# Nanobody variants against a Fusarium EthD domain-containing protein

The target was an EthD domain-containing protein from Fusarium.

Target sequence: MAQVLVVYPSGPSFDMDYYLKTHMPLVASKWGPLGLKNYKILNFQEGAPYQVQATLEWESVEVFDKAAANEVAKEIFGDIKNFYNGEPMLLKGPVVAHESVSSS

Starting nanobody, numbered sequentially rather than by an antibody scheme: EVQLVESGGGLVQPGGSLRLSCAASRFFFEFANMYWVRQAPGKGLEWVSEIEAFNGTIKYPDSVKGRFTISRDNAKNTLYLQMNSLRPEDTAVYYCAATPVPHFRYRDPLNAPYRGQGTLVTVSS

A model of the two together, with the target as the first chain:
């Protein structure tokens, strides 16, 4: 199990509607067959150094690296200009712990 | 494996011009941040120019601003550096460097994960 975090620095314009309705469905359609398990989109509060984060769950970092090098990924990367006019950042690594915490 | 091959270096007089090329292969060139860095004899690496993949932002240090122009041709997978008004202190081995996807975290030209073999530029009378 691995996570890939795509973070979008604050400042440049970001089209959240396009991202949720068009870009992320494209990502799911292209990378789902290659090992993408799910995603969560975080909209940071105003004043943060990053405005948006996608958390992508993958089988492993190696599976993500192969998917990102696959020709189908060109359409994903080429779509970024349609919703963001800055440079995204990417962080990745294995999940080493995941625990539920009871409130009772 | 990422490949970067520089060419166009040579001997030129002060005030002269050269155009460097970098042929890139085995990565998605159009989605890579591209850089030129140089190393003068006996010195460390120095950043010379940057062109970002997604927004096309171009940056230069003050030492070359106005004299050097970076450009890219995504159809030919080629990066260029036009160097004008060359000075003796521009003498160095010039390297092409790249931060391709999935290496977006490498945003520092001097720590880019890939660098070519270099081409020598000598500016001398």
């Amino acid at each position: 199990m691995a996570q890939v975090l795509v973070v979008y620095p604050s400042g440049p314009s970001f089209d959240m509607d396009y991202y949720l309705k068009t870009h992320m469905p494209l990502v799911a359609s292209k990378w789902g067959p290659l090992g993408l398990k799910n995603y969560k989109i975080l909209n940071f509060q105003e004043g943060a150094p990053y405005q948006v984060q996608a958390t992508l769950e993958w089988e492993s970092v190696e599976v993500f690296d192969k998917a990102a090098a696959n020709e189908v990924a060109k359409e994903i990367f080429g779509d970024i200009k349609n919703f963001y006019n800055g440079e995204p950042m990417l962080l990745k690594g294995p999940v080493v712990a995941h625990e539920s915490v009871s409130s009772s | 494996e990422v490949q970067l091959v520089e060419s166009g270096g040579g001997l030129v007089q002060p005030g002269g011009s050269l155009r460097l090329s970098c042929a890139a292969s085995r990565f998605f060139f159009e989605f890579a941040n591209m850089y030129w860095v140089r190393q003068a004899p006996g010195k460390g690496l120095e950043w010379v120019s940057e062109i970002e993949a997604f927004n096309g932002t171009i940056k230069y240090p003050d030492s070359v601003k106005g004299r050097f122009t970076i450009s890219r041709d995504n159809a030919k997978n080629t990066l260029y550096l036009q160097m004008n008004s060359l000075r003796p202190e521009d003498t160095a081995v010039y390297y092409c460097a790249a931060t391709p996807v999935p290496h977006f975290r490498y945003r520092d030209p001097l720590n880019a994960p890939y660098r070519g073999q270099g081409t020598l530029v000598t500016v001398s009378s």

All structures and mutation effects described here came from computational predictions, not from measurements.

Variant 1. The mutation p.Asn55Thr changed a residue in the binder's CDR2 loop that made a backbone hydrogen bond with target Glu87. Predicted binding was stronger, and this variant became the current lead. Thr55 kept that bond, added another to Glu87 and rested against target Gly86 and Glu87. In CDR3, Arg105 gained a salt bridge to Glu87, while Phe104 shifted from target Met89 and Leu90 to Leu91. Threonine's hydroxyl and methyl groups probably suited this target loop by combining hydrogen bonding with packing.

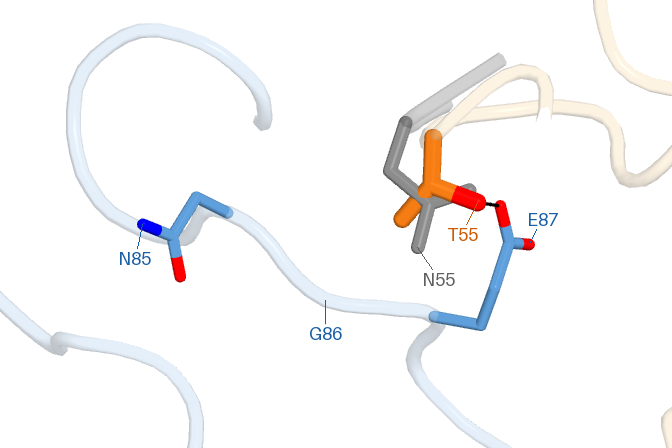
The p.Asn55Thr site near target Asn85, Gly86 and Glu87, with the old side chain in gray, the new one in orange and target residues in blue. In every panel, a dashed line is a polar contact in that particular model; the text goes by what most predictions agree on, which may be fewer bonds.

Variant 2. Here p.Glu52Arg was paired with p.Val101Ile. Binder Glu52 had lain against the equally negative target Glu87, and Val101 in CDR3 had touched target Phe77. The pair was predicted to be beneficial, and both mutations were carried forward. Arg52 formed a salt bridge with Glu87, and Ile101 stayed on Phe77. Binder Asn33 gained a hydrogen bond to Glu87, while Phe54 and Thr55 lost theirs. Turning repulsion into attraction was a plausible reason for the gain, although neither mutation was tested alone.

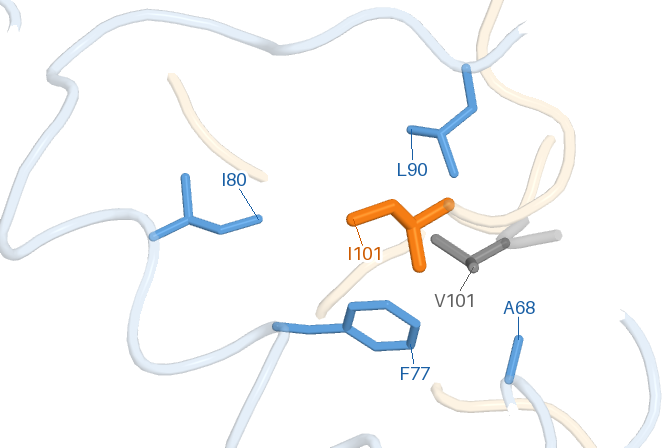
The p.Val101Ile site with target Ala68, Phe77, Ile80 and Leu90.

Variant 3. With p.Phe28Tyr, a hydroxyl was added to a CDR1 ring nestled among Ala69, Glu71, Lys74 and Phe77 on the target's helical surface. Predicted affinity was far lower, so the current lead stood. Tyr28 made hydrogen bonds to the target backbone from Ala69 to Glu71 and to the Glu71 side chain, but lost contact with Phe77. The polar bonds apparently could not repay the altered packing and the cost of taking a hydroxyl out of water.

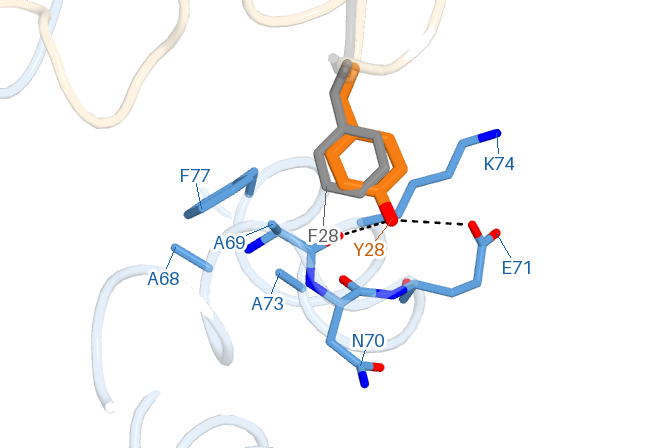
The p.Phe28Tyr site beside target Ala69, Asn70, Glu71, Lys74 and Phe77.

Variant 4. Neighboring CDR3 residues changed together in p.Phe104Leu and p.Arg105Gly. In the current lead, Phe104 leaned on target Glu87, and Arg105 only grazed target Leu90 and Leu91. The combination was predicted to be neutral and was not kept. Leu104 brushed the target from Glu87 to Leu90, and the backbone of Gly105 hydrogen-bonded to that of Leu90. Either the old side chains contributed little, or the new bond made up for their loss.

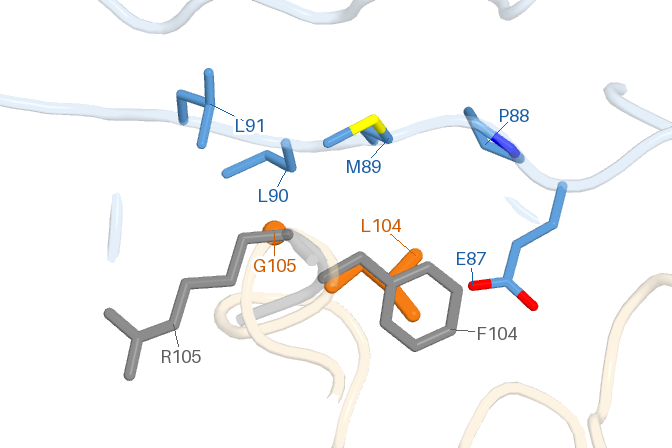
The p.Phe104Leu and p.Arg105Gly sites along target Glu87 to Leu91.

Variant 5. This variant combined p.Phe28Ile with p.Ile101Trp. Both original residues touched target Phe77, and Phe28 also reached Ala69, Glu71 and Lys74. The result was a much poorer predicted binder and was set aside. Ile28 held only Lys74 and Phe77, and binder Phe31 lost its contact with Lys74. Trp101 spread across target Phe77, Ile80, Pro88 and Leu90 and hydrogen-bonded to the Pro88 backbone. Lost CDR1 packing, crowding by the tryptophan or both may have outweighed those additions.

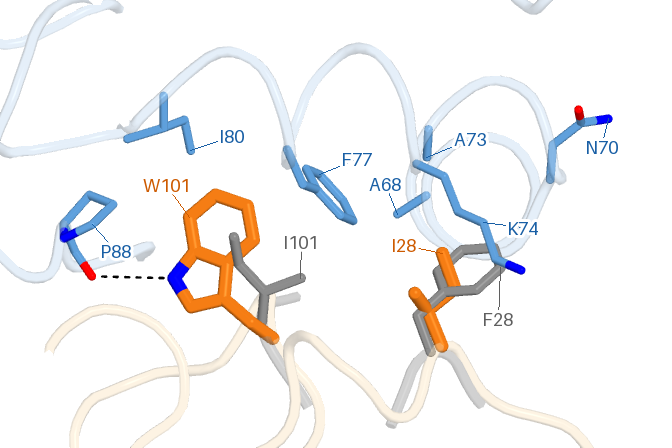
The p.Phe28Ile and p.Ile101Trp sites near target Lys74, Phe77, Ile80 and Pro88.

Variant 6. On its own, p.Phe104Leu replaced the binder ring that rested on target Glu87. Predicted binding was essentially unchanged, and the current lead was retained. Leu104 again made only glancing contact with target Glu87 through Leu90. Since Arg105 was still present, this suggested that the ring at 104 was dispensable even without the backbone bond seen in variant 4.

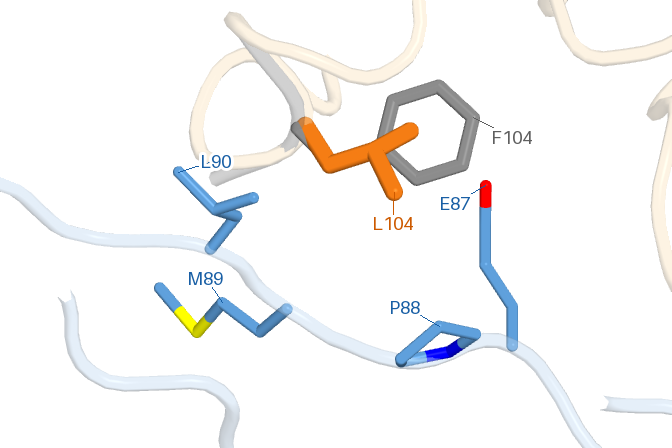
The p.Phe104Leu site with target Glu87, Pro88, Met89 and Leu90.

Variant 7. The mutations p.Pro102Trp and p.Phe104Val both fell in CDR3. Pro102 sat against target Ala68 and made a backbone hydrogen bond with target Lys92, while Phe104 touched Glu87. By the model, this variant was far less likely to bind, and it was dropped. Trp102 kept the bond and contacted target Phe64, Ala68 and Phe77, whereas Val104 scarcely reached Leu90. The contacts alone did not explain so large a loss. Proline's rigidity may have helped shape the loop, but the valine could not be ruled out.

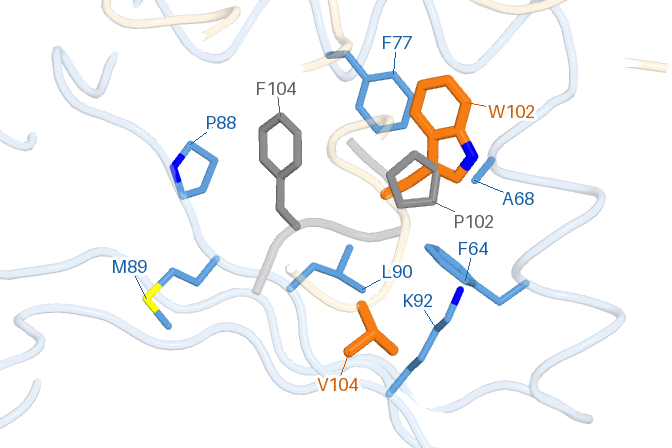
The p.Pro102Trp and p.Phe104Val sites near target Phe64, Ala68, Phe77, Leu90 and Lys92.

Variant 8. In p.Arg105Trp, an aromatic side chain replaced the binder arginine that skimmed target Leu90 and Leu91. Predicted affinity was higher, making this the current lead. Trp105 settled against Lys92 on the target's strand. A broad indole ring can lie along the hydrocarbon part of a lysine, which probably offered more than arginine's loose contact.

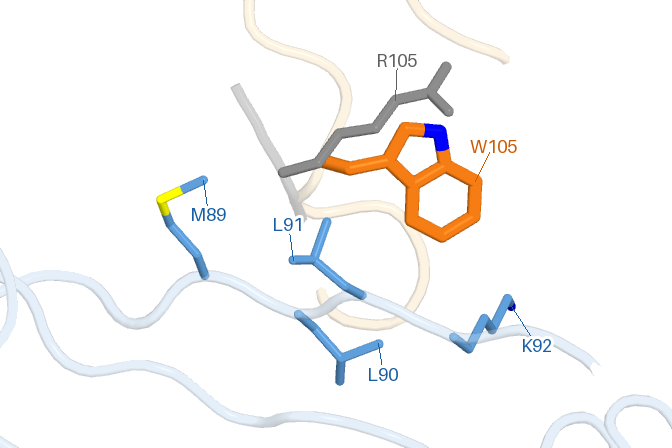
The p.Arg105Trp site along target Met89 to Lys92.

Variant 9. Next, p.Phe28Tyr was combined with p.Trp105Gly, changing the binder ring on the target's helical surface and the one on target Lys92. Predicted binding was weaker, and neither mutation was kept. Tyr28 touched target Lys74 and hydrogen-bonded to the backbone of Asn70 and Glu71, but no longer met Ala69 or Phe77. Gly105 made a backbone bond with target Leu90, and binder Glu30 gained a salt bridge to Lys74. Lost aromatic packing at either site could have caused the decline, perhaps cushioned by the new polar contacts.

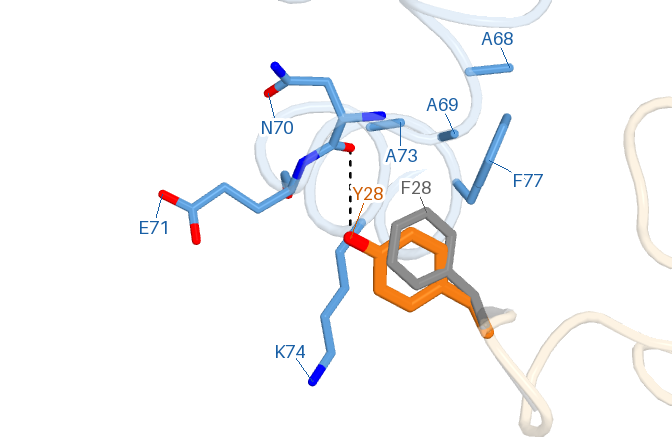
The p.Phe28Tyr site among target Ala69, Asn70, Glu71, Lys74 and Phe77.

Variant 10. The mutation p.Phe54Trp enlarged a CDR2 ring that lay against target Ile80, Glu87 and Pro88. It was predicted to be deleterious and was not adopted. Trp54 kept those partners and also reached target Phe77, while binder Phe104 moved from Glu87 to Pro88. The contacts gave no clear cause, though the bulkier ring may have fitted less comfortably between the target's helix and loop.

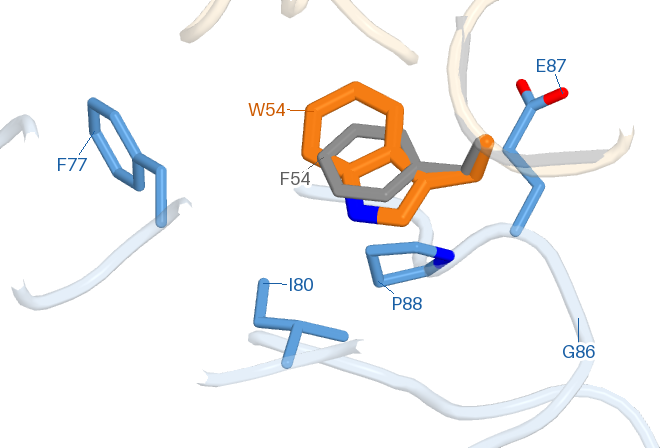
The p.Phe54Trp site with target Phe77, Ile80, Glu87 and Pro88.

Variant 11. This variant carried p.Phe54Thr and p.Phe104Tyr. Both phenylalanines had touched target Glu87, with Phe54 also covering Ile80 and Pro88. Predicted affinity was much lower, leaving the current lead in place. Thr54 made only faint contact with target Gly86 and Glu87, Tyr104 stayed on Glu87, and binder Trp105 came away from target Lys92. Lost hydrophobic contact at 54 seemed the likeliest cause, although the two mutations were not separated.

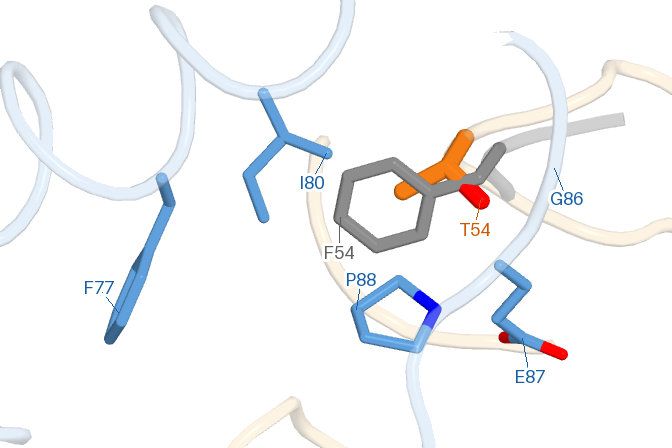
The p.Phe54Thr site near target Ile80, Gly86, Glu87 and Pro88.

Variant 12. In CDR1, p.Phe31Tyr altered a ring lying across Lys74, Phe77 and Gly78 of a target helix. The variant was a poorer predicted binder and went no further. Tyr31 remained on Phe77 and Gly78 but lost Lys74. Glycine leaves a flat patch on a helix where a ring can approach closely, and accommodating the hydroxyl may have disturbed that fit.

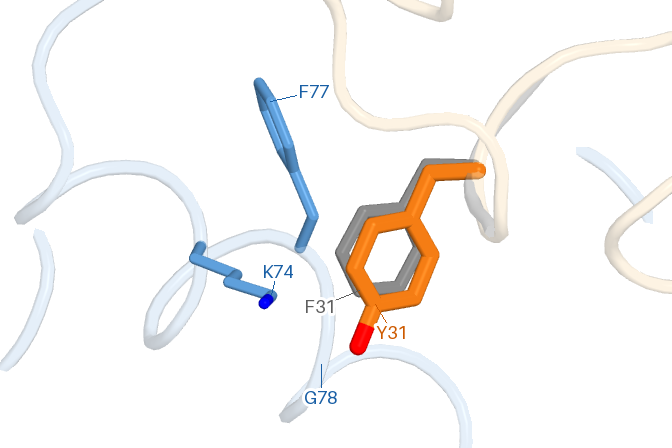
The p.Phe31Tyr site with target Lys74, Phe77 and Gly78.

Variant 13. Here p.Phe28Asn accompanied p.Phe104Leu. Binder Phe28 had spanned target Ala69, Glu71, Lys74 and Phe77, and Phe104 had met Glu87. Predicted binding was far weaker, and the pair was discarded. Asn28 retained only Lys74, while Leu104 lightly touched target Pro88 and Leu90. Because p.Phe104Leu alone had been neutral in an earlier lead, the loss probably came from putting a small polar residue at 28.

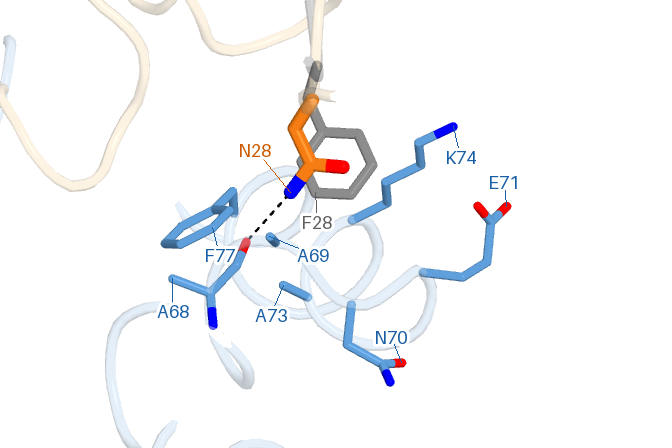
The p.Phe28Asn site beside target Ala69, Glu71, Lys74 and Phe77.

Variant 14. With p.Trp105Asp, a short acidic side chain replaced the binder ring resting on target Lys92. The model rated this variant less likely to bind, so tryptophan stayed. Asp105 found no stable contact with the target. An acid near a lysine might have promised a salt bridge, but the aspartate apparently gave up the packing without forming one.

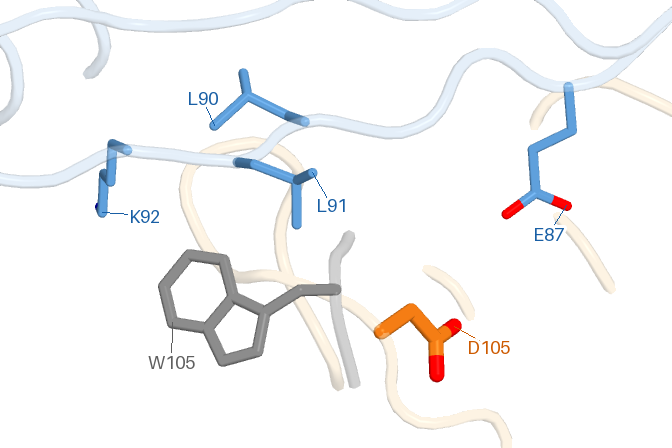
The p.Trp105Asp site with target Glu87, Leu90, Leu91 and Lys92.

Variant 15. Two CDR1 mutations, p.Phe28His and p.Glu30Trp, were made together. Phe28 had been seated on the target's helical surface, whereas Glu30 only just reached target Lys74. The pair was predicted to be strongly deleterious and was rejected. The model could not place this binder reliably, so no new contacts could be read. The more polar ring at 28, the bulk at 30 or both might have been responsible.

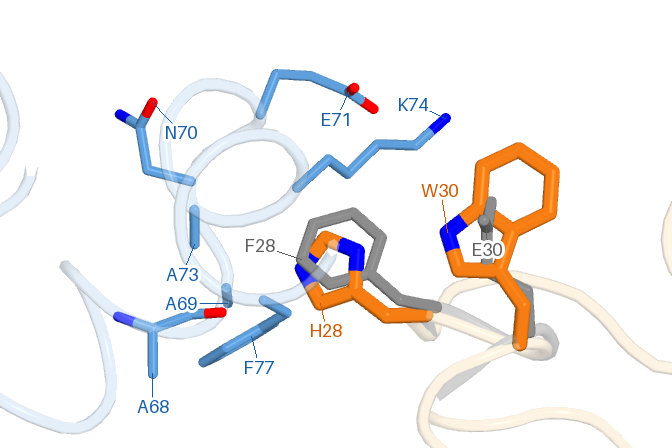
The p.Phe28His and p.Glu30Trp variant laid onto the earlier design's pose, near target Ala69, Glu71, Lys74 and Phe77.

Variant 16. In CDR2, p.Arg52Ile was joined by p.Phe54Ser. Arg52 had formed a salt bridge with target Glu87, and Phe54 had covered target Ile80, Glu87 and Pro88. This was a far poorer predicted binder, and the current lead remained. Its position on the target was too uncertain to interpret. Removing both the positive charge and the ring plausibly left CDR2 with little hold on the target loop, though the share of each was unknown.

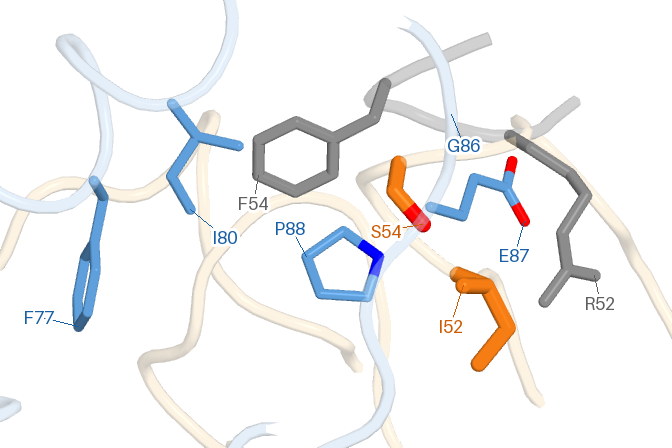
The p.Arg52Ile and p.Phe54Ser sites with target Ile80, Glu87 and Pro88.

Variant 17. The pair p.Phe28Val and p.Phe104Ser replaced the binder rings facing the target's helical surface and Glu87, respectively. Predicted affinity was much lower, and neither was carried forward. Val28 touched target Ala69, Lys74 and Phe77 but not Glu71. Ser104 hydrogen-bonded to the backbone of target Leu90, and binder Trp105 gained contact with Leu91. Valine may have been too small to fill the space left by Phe28, although the serine could also have contributed.

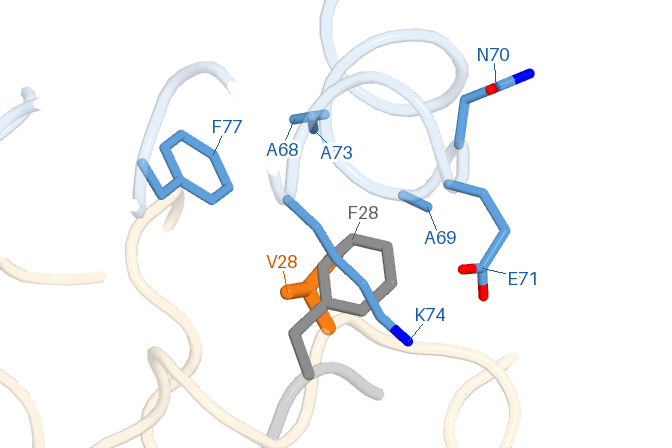
The p.Phe28Val site among target Ala69, Glu71, Lys74 and Phe77.

Variant 18. The single mutation p.Glu30Trp replaced the CDR1 glutamate that lightly brushed target Lys74. By the model, the variant was much less likely to bind, and it was not kept. No dependable arrangement of the complex emerged, so contacts could not explain the result. Tryptophan may have disturbed the loop carrying Phe28 and Phe31, or removed a useful charge near Lys74. This mutation alone could have accounted for variant 15, leaving the effect of histidine at 28 unresolved.

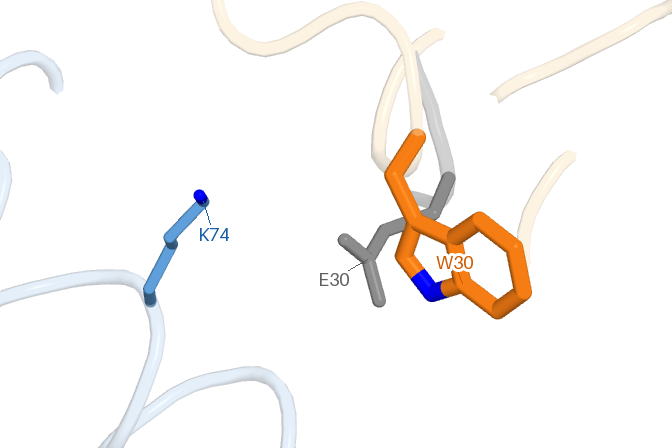
The p.Glu30Trp site beside target Lys74.

The best design overall was variant 8, which carried p.Glu52Arg, p.Asn55Thr, p.Val101Ile and p.Arg105Trp. Its predicted binding was far stronger than that of the starting nanobody, and its interface was modelled with confidence.

Final sequence: EVQLVESGGGLVQPGGSLRLSCAASRFFFEFANMYWVRQAPGKGLEWVSEIRAFTGTIKYPDSVKGRFTISRDNAKNTLYLQMNSLRPEDTAVYYCAATPIPHFWYRDPLNAPYRGQGTLVTVSS

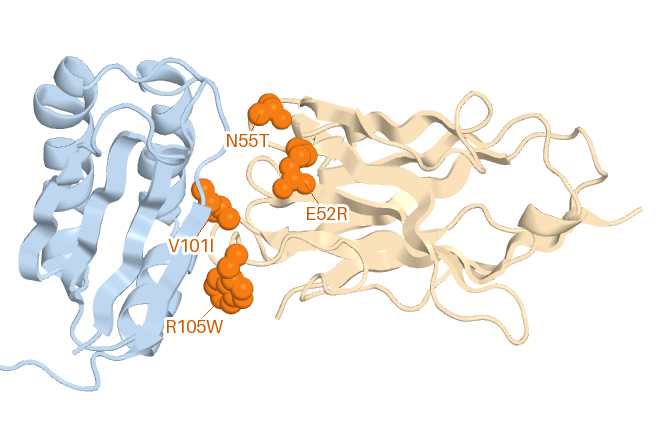
The whole final complex, with the target in pale blue, the binder in pale orange and side chains that differ from the start as orange spheres.

The predictions favored a binder that covered the target's helical surface around Lys74 and Phe77 with hydrophobic side chains, namely Phe28, Phe31 and Ile101, while Phe54 bridged target Ile80 and Pro88. Phenylalanine was preferred at 28, 31 and 54, where even a similar aromatic residue lowered predicted affinity. Around target Glu87, the model favored positive charge and hydrogen bonding, supplied by binder Arg52, Arg107 and Asn33, with Thr55 against the adjacent Gly86. At target Lys92, the favored design offered the ring of Trp105 and a backbone bond from Pro102. Binder position 104 accepted either phenylalanine or leucine.

The predictions argued against adding hydroxyls to the binder rings at 28 and 31, placing tryptophan at 30 or 54, or putting aspartate at 105. Paired mutations gave less direct reasons to avoid small side chains at 28 and 54, an acid at 52 and the loss of Pro102. Extra contacts alone were a poor guide, since several variants gained hydrogen bonds or reached more of the target and still had weaker predicted binding.